The target was subunit F of a vacuolar H+-transporting two-sector ATPase from Synergistota.

Target sequence: MSSNVHKLRMAAVGDYESILPFQAVGAEPFFLSEGEQDKLRNLLLKFAREGYAVVFLLDTIFQEGKDLVAEINENYAVSIIPIPGVKGSTGVGVEAIRKSVEKAVGMDIFAVR

Starting antibody Fv, numbered sequentially along each chain: VH: QVQLQESGPGLVKPSETLSLTCTVSGFSVTERSLHWVRQAPGKGLEWLGVIDQKGETKYNTPFTSRLTISVDTSKNQFSLKLSSVTAADTAVYYCARQYSWYIDHWGQGTLVTVSS VL: EIVLTQSPDFQSVTPKEKVTITCRASQSVYLVVHWYQQKPDQSPKLLIKHAFMQASGIPSRFSGSGSGTDFTLTINSLEAEDAATYYCQQDVNGRLTFGQGTKLEIK

Predicted starting complex, target first:
Amino acid sequence: MSSNVHKLRMAAVGDYESILPFQAVGAEPFFLSEGEQDKLRNLLLKFAREGYAVVFLLDTIFQEGKDLVAEINENYAVSIIPIPGVKGSTGVGVEAIRKSVEKAVGMDIFAVR
Amino acid sequence: QVQLQESGPGLVKPSETLSLTCTVSGFSVTERSLHWVRQAPGKGLEWLGVIDQKGETKYNTPFTSRLTISVDTSKNQFSLKLSSVTAADTAVYYCARQYSWYIDHWGQGTLVTVSS
Amino acid sequence: EIVLTQSPDFQSVTPKEKVTITCRASQSVYLVVHWYQQKPDQSPKLLIKHAFMQASGIPSRFSGSGSGTDFTLTINSLEAEDAATYYCQQDVNGRLTFGQGTKLEIK
């Protein structure tokens, strides 16, 4: 088990049930409904400014902010990744989430736990 | 390459309707929200209104009764009509494209003078 | 509606100096303030988006900061080509307002 000193901040944004699996693997939860565009904009800009590594953003909310997401992903180190809602990803396990994060950040940040 | 170009008469008589057209290229008028902004001589920028991708409009409050913004998708144009003009409506009129939440491209502007 | 008040209205500055322009909103606008530069007889040009993001092709001497009600545009080492009028803009609820403008002249 690696005890590497590089801790990467992750966030998960969306409804409680859809982000729960990501919270379980260490993502900070941010609850947000569709249509809350001012709050969405503020959260995304916060993540870029504060140097988050990965943001898991519910796909319907991702679409609402797609232009800003593209601007952030292009110009900042943070990676904002769409995730499906509870209905769309019921077959996904913790290991699938872990591999997706590892691929996005280029290393296994979960190895120390 | 994104471009916007205003066109229309440079002189309009008081009480008549000011009518301008913006021809866009490099994107479709249905892809982005499109704005009209004006600037009276020696003054600041004043937002007039917007038409969104669904064709829905929002107008700045002082203009609600006089302003119409519309789109012509077949010509890739959108238009401004401002009725019952006075000398106070003399300004440079800009059409502008919204990207995300800001204006990323402006037309070159066209001066409209309201005079007898 | 949301009023944006810029300060100063006018400033005469020496090249190479640091210039600070402020924009105060009458109510909170989060990070939804954008800055534009307008040179004489030209259209406005986007400088700073979302309070702090530099627009594409804009020199690094331009930066933005602030949140909520108080926002700042900074030009760290003024160049002669920066003589222009600068506007802040907010877009809360899809309705735009602009500040009254700040005119910079070079001494």

All structures and binding effects here were computed, and only experiments could confirm them.

The first mutant carried heavy p.Ser100Leu, replacing a CDR-H3 serine that grazed target Asp67, Leu68 and Glu71. Its predicted engagement with the target faded relative to the start, which remained the running best. Leucine packed against all three residues, but the salt bridges from heavy Arg32 to target Asp67 and from light Asp91 to target Arg41 disappeared. The extra bulk probably displaced these charge pairs.

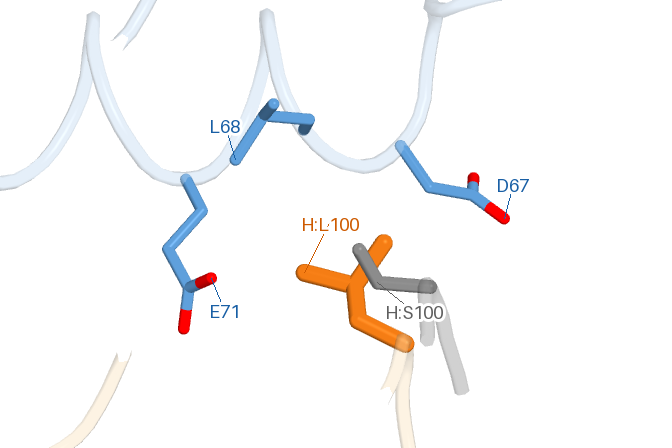
Heavy p.Ser100Leu is shown beside target Asp67, Leu68 and Glu71, with the old side chain gray, the new one orange and target residues blue. Each close-up shows one of several predicted models, with close polar atoms joined by dashes; the text counts only contacts that most of the models share.

In heavy p.Trp101Asp + light p.Val32Met, the CDR-H3 tryptophan had rested on target Arg41 and Leu68, and the CDR-L1 valine on Arg41. With these swapped in, the design ended up a weaker binder in the model. Both new residues reached target Arg41, but the aspartate missed Leu68, and light His50 lost its hold on target Leu68 and Glu71. Removing the broad indole was a plausible cause, though neither change was isolated.

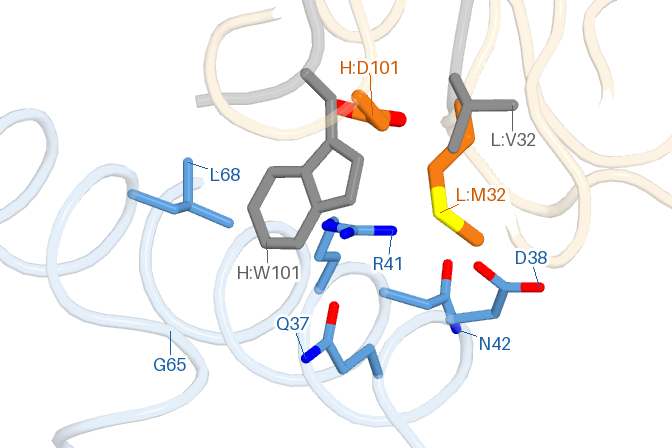
Heavy p.Trp101Asp + light p.Val32Met is shown near target Asp38, Arg41 and Leu68.

The next mutant was heavy p.Gln98Glu + heavy p.Tyr99Phe + light p.Val32Ser + light p.Asp91Asn. In CDR-H3, the glutamine had no stable contact and the tyrosine lay against target Asp67 and Glu71; the valine and the CDR-L3 aspartate both met target Arg41. The changes were about neutral for predicted binding and were not kept. Phenylalanine preserved the packing, serine only brushed target Arg41, and a backbone hydrogen bond replaced the salt bridge there. Light His50 also lost its hydrogen bond to target Glu71. These losses were perhaps minor or offset.

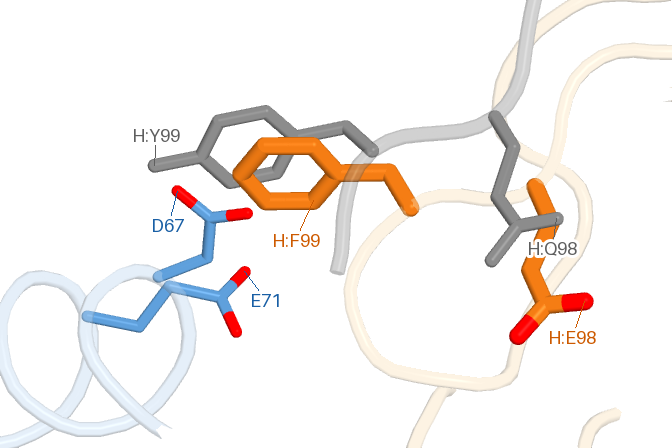
Heavy p.Gln98Glu + heavy p.Tyr99Phe appears with target Asp67 and Glu71.

Light p.Leu31His + light p.Asn93Asp replaced a CDR-L1 leucine lying on target Leu45 and a CDR-L3 asparagine skimming target Asp38. Predicted engagement intensified, and this mutant became the running best. The histidine only grazed target Asp38 and Arg41, and the aspartate made no lasting contact. However, light Tyr30 gained target Lys39, and light Val32 moved from target Arg41 to Leu45. The benefit may have come from a resettling of CDR-L1, since the new side chains' own contacts did not explain it.

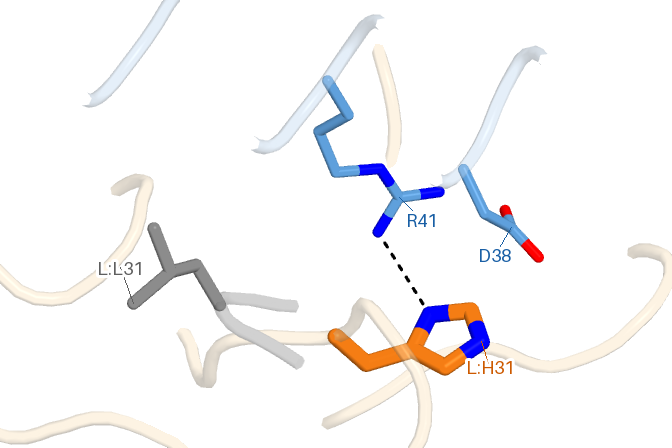
Light p.Leu31His is shown by target Asp38 and Arg41, with the old binder overlaid on the new pose.

Light p.Tyr30Gly + light p.Phe52Pro altered two aromatic residues. The CDR-L1 tyrosine had covered target Asp38 and Lys39, with a backbone hydrogen bond to Asn42, while the CDR-L2 phenylalanine had covered target Leu45, Arg49 and Tyr76. The swap gave a weaker predicted binder. Glycine and proline scarcely reached the target, and new contacts elsewhere, including heavy Trp101 on target Gln37, apparently could not replace the surface the rings had buried.

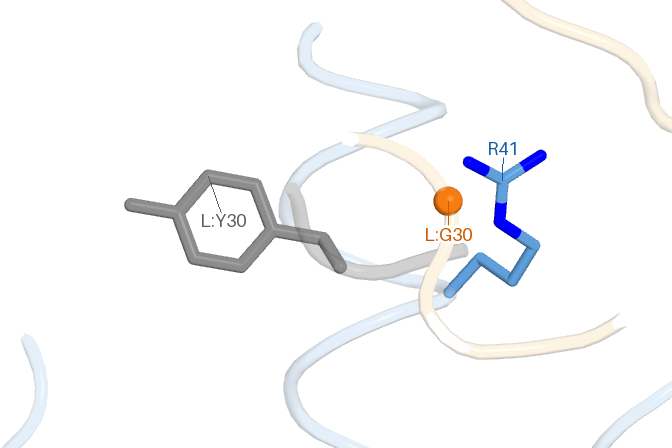
Light p.Tyr30Gly is shown by target Arg41, with the old binder overlaid on the new pose.

Light p.His50Met replaced a CDR-L2 histidine that sat on target Leu45 and Leu68 and hydrogen-bonded to Glu71. The change hurt predicted binding severely. No reliable pose emerged, so new contacts could not be read. A flexible methionine presumably could not stand in for a flat ring that served both nonpolar and acidic neighbors.

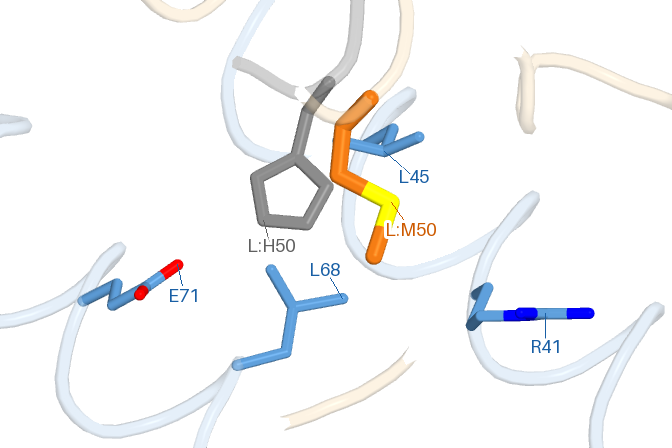
Light p.His50Met appears among target Arg41, Leu45, Leu68 and Glu71.

In heavy p.Arg32Gln + light p.Val32His, the CDR-H1 arginine had formed a salt bridge with target Asp67, and the valine had touched target Leu45. Modelled engagement faded sharply. Histidine hydrogen-bonded to target Asp38 and leaned on Arg41, but glutamine found no steady partner, and heavy Trp101 lost target Leu68. The missing charge pair probably contributed, although the two effects could not be separated.

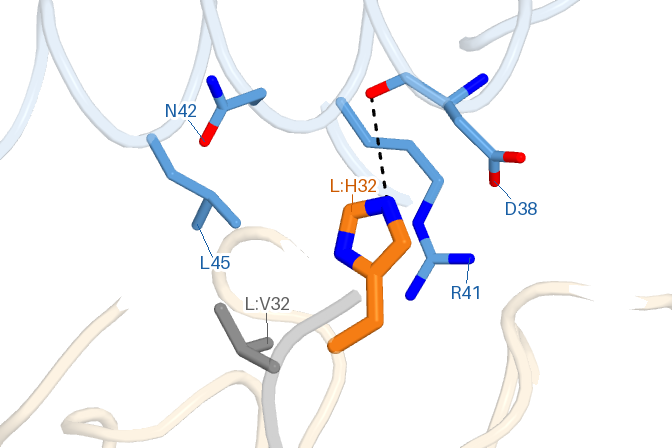
Light p.Val32His appears with target Asp38, Arg41, Asn42 and Leu45.

Heavy p.Tyr99Gln + heavy p.Trp101Asp + light p.Val32Phe + light p.Phe52Ile spanned the interface. The old heavy residues had packed against target Asp67, Glu71, Arg41 and Leu68, and the light ones against target Leu45, Arg49 and Tyr76. The mutant ended up a far weaker predicted binder. It could not be placed with confidence, perhaps because three aromatic contacts were removed at once.

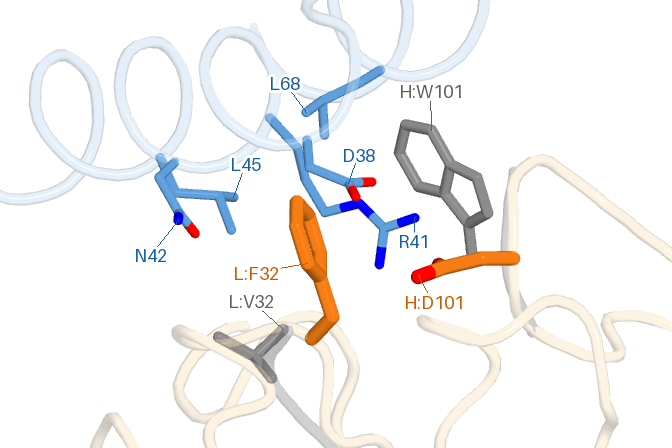
Heavy p.Trp101Asp + light p.Val32Phe is laid onto the earlier design's pose near target Arg41, Leu45 and Leu68.

Heavy p.Tyr99Phe alone removed the hydroxyl from the ring lying on target Asp67 and Glu71. The change was essentially neutral for computed binding and was not carried forward. Phenylalanine kept both contacts, suggesting that the hydroxyl added little.

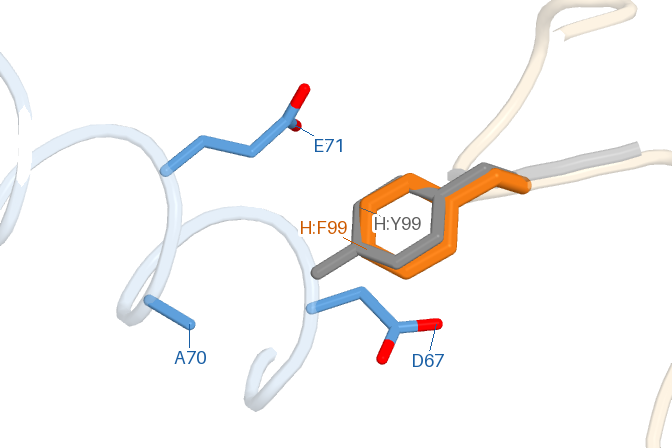
Heavy p.Tyr99Phe is shown beside target Asp67, Ala70 and Glu71.

Heavy p.Tyr99Phe + light p.Val32His altered that same ring, on target Asp67 and Glu71, along with the valine on target Leu45. This mutant's predicted engagement faded. Phenylalanine held its contacts, while histidine packed against target Asp38 and Arg41 and hydrogen-bonded to the latter. Light Tyr30, however, lost its packing on target Asp38 and Lys39. Since the heavy change alone had been neutral, histidine was the likely cause, perhaps by crowding this version of CDR-L1.

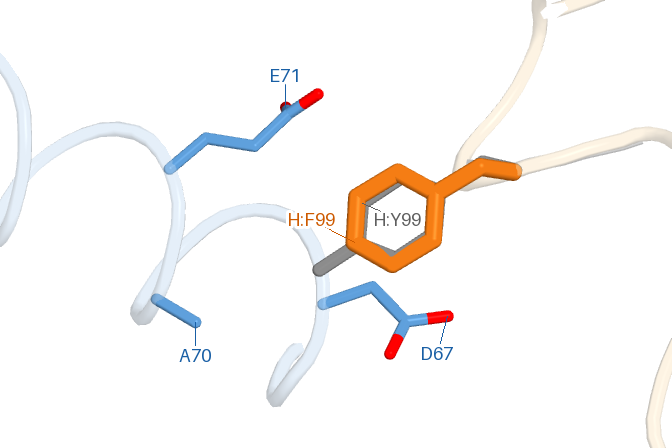
Heavy p.Tyr99Phe appears with target Asp67, Ala70 and Glu71.

Heavy p.Ser100Ile replaced a serine that, in the running best, hydrogen-bonded to target Glu71. Swapping in isoleucine left a much weaker predicted binder, with no dependable pose. Isoleucine is branched and has no hydroxyl; together with the leucine result, this suggested a tight site suited to a small polar residue.

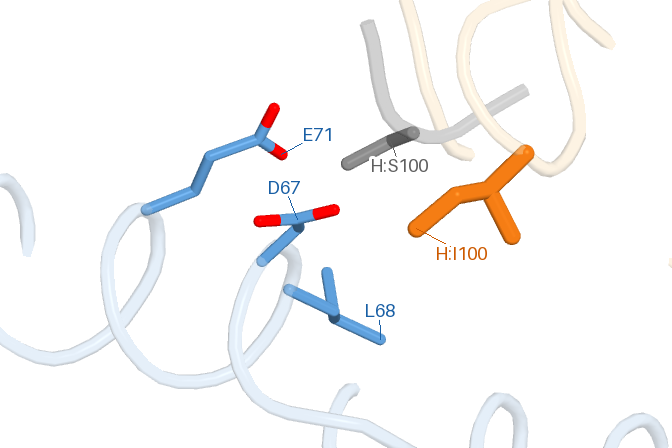
Heavy p.Ser100Ile is shown near target Asp67, Leu68 and Glu71.

Next came heavy p.Arg32Gln + heavy p.Tyr99Phe + light p.Tyr30Glu + light p.His31Phe. The heavy arginine had paired with target Asp67, and the heavy tyrosine had lain on Asp67 and Glu71. The light tyrosine had contacted target Asp38, Lys39 and Asn42, while the histidine skimmed Asp38 and Arg41. The changes greatly hurt predicted binding. Glutamate made only backbone hydrogen bonds, to target Arg41 and Asn42, and light Phe31 hardly engaged. The salt bridges to target Asp67 and Arg41 vanished, as did the contacts of heavy positions 99 and 100 with target Glu71. These losses probably added up.

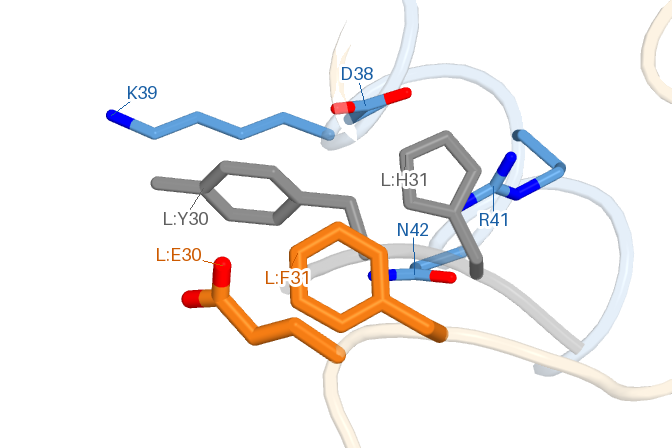
Light p.Tyr30Glu + light p.His31Phe appears with target Asp38, Lys39, Arg41 and Asn42.

Heavy p.Ser100Arg + light p.Asp91Glu replaced the serine bonded to target Glu71 and the aspartate paired with target Arg41. Computed engagement faded steeply, and no trustworthy pose was found. Although arginine could in principle complement the nearby target acids, its size probably counted against it; the longer glutamate may also have contributed.

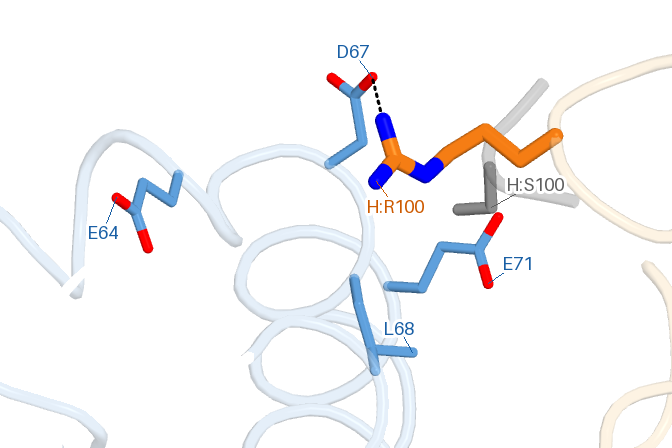
Heavy p.Ser100Arg is shown among target Glu64, Asp67, Leu68 and Glu71.

In light p.Tyr30Asp + light p.Asp91Asn, the tyrosine had contacted target Asp38, Lys39 and Asn42, and the aspartate had paired with target Arg41. With both swapped in, the binder was predicted to be weaker. Light Asp30 hydrogen-bonded to target Arg41 and Asn42, while light Asn91 only brushed Arg41. The polar contacts seemingly did not repay the loss of a ring and a salt bridge.

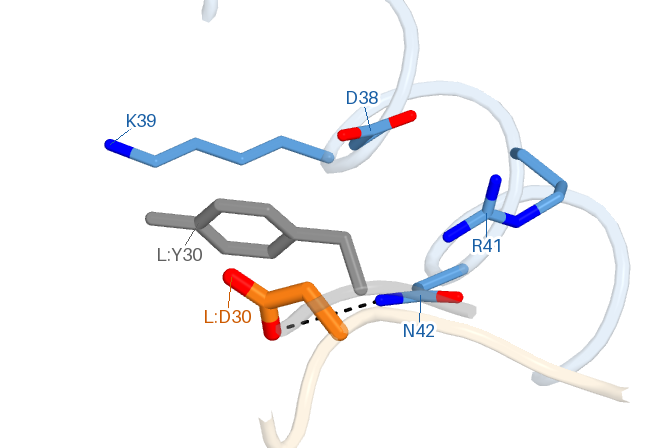
Light p.Tyr30Asp appears beside target Asp38, Lys39, Arg41 and Asn42.

Heavy p.Ser33Asn + heavy p.Gln98Glu + light p.His31Phe + light p.Val32His altered two heavy residues without stable contacts, the histidine grazing target Asp38 and Arg41, and the valine on target Leu45. The changes helped predicted binding, and all four entered the running best. Light Phe31 now lay across target Asn42, Leu45, Lys46 and Arg49, whose hydrocarbon portions could cradle a ring, and light His32 packed against target Asp38 and Arg41. The heavy pair still had no steady contact. Each light change had appeared without the other in poorer mutants, so they may have cooperated, with phenylalanine covering the leucine that valine had left. No single change could be credited.

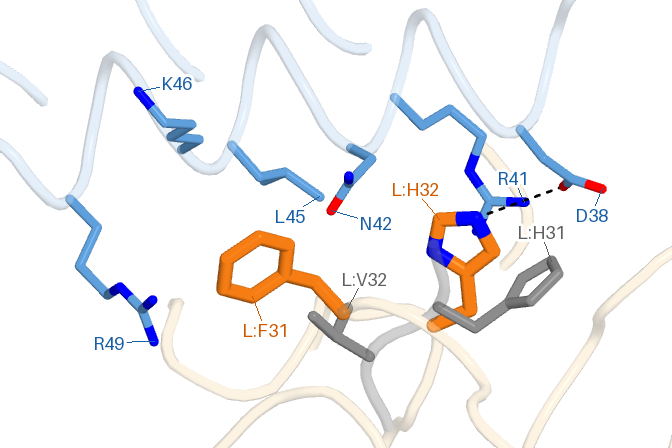
Light p.His31Phe + light p.Val32His is shown with target Asp38, Arg41, Asn42, Leu45, Lys46 and Arg49, the old binder overlaid on the new pose.

Heavy p.Tyr99Phe was then made in this background, where the tyrosine still rested on target Asp67 and Glu71. Predicted engagement remained about steady, and tyrosine was retained. Phenylalanine packed only against target Asp67, again suggesting that the hydroxyl was dispensable.

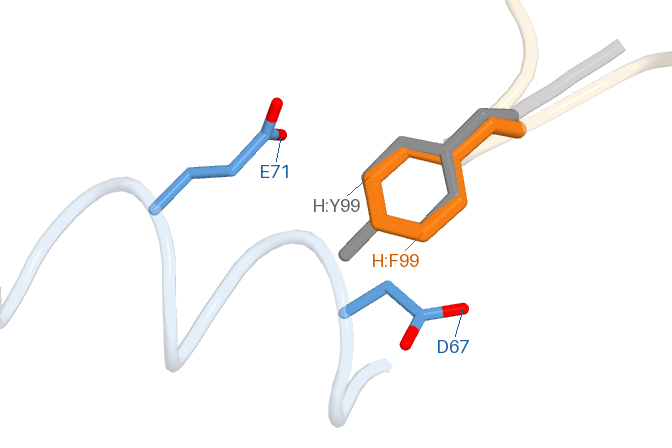
Heavy p.Tyr99Phe is shown with target Asp67 and Glu71.

Light p.Leu96Val shortened a CDR-L3 residue that had no stable target contact. With valine swapped in, the design ended up a stronger predicted binder and became the running best. Valine made no steady contact either, so the contacts did not explain the gain; an indirect effect on loop packing was possible.

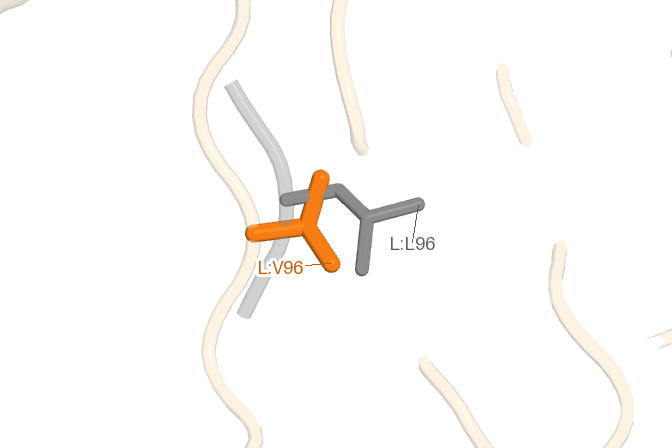
Light p.Leu96Val is shown with no target residue near enough to draw.

That mutant was the best overall and was predicted to bind far better than the start. It carried heavy p.Ser33Asn + heavy p.Gln98Glu + light p.Leu31Phe + light p.Val32His + light p.Asn93Asp + light p.Leu96Val, and its interface was modelled with confidence.

Final sequence: VH: QVQLQESGPGLVKPSETLSLTCTVSGFSVTERNLHWVRQAPGKGLEWLGVIDQKGETKYNTPFTSRLTISVDTSKNQFSLKLSSVTAADTAVYYCAREYSWYIDHWGQGTLVTVSS VL: EIVLTQSPDFQSVTPKEKVTITCRASQSVYFHVHWYQQKPDQSPKLLIKHAFMQASGIPSRFSGSGSGTDFTLTINSLEAEDAATYYCQQDVDGRVTFGQGTKLEIK

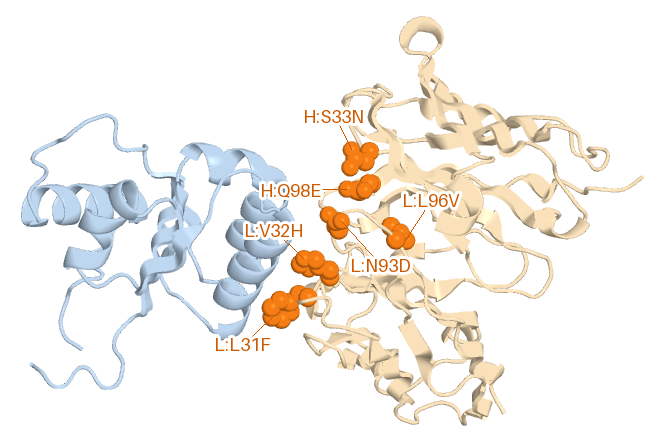
The whole final complex is shown with the target pale blue, the binder pale orange and side chains differing from the start as orange spheres.

The predictions favored rings laid across this largely helical target site, supported by complementary charges. Heavy Trp101 covered target Gln37, Arg41 and Leu68, while light Phe31, His50 and Phe52 surrounded target Leu45. Light Tyr30 and His32 met target Asp38, although that histidine was favored only in designs that also had light Phe31. The charge pairs joined heavy Arg32 to target Asp67, light Lys49 to target Glu71, and light Asp91 to target Arg41. Heavy Ser100 and Tyr102 supplied hydrogen bonds to target Glu71, and heavy position 99 accepted tyrosine or phenylalanine.

The predictions disfavored bulky residues at heavy position 100 and methionine at light position 50. They also went against every combination that removed heavy Arg32, heavy Trp101, light Tyr30 or light Phe52. They favored keeping those rings and charges, along with a small polar side chain at heavy position 100, and treating the neighboring CDR-L1 residues as a unit.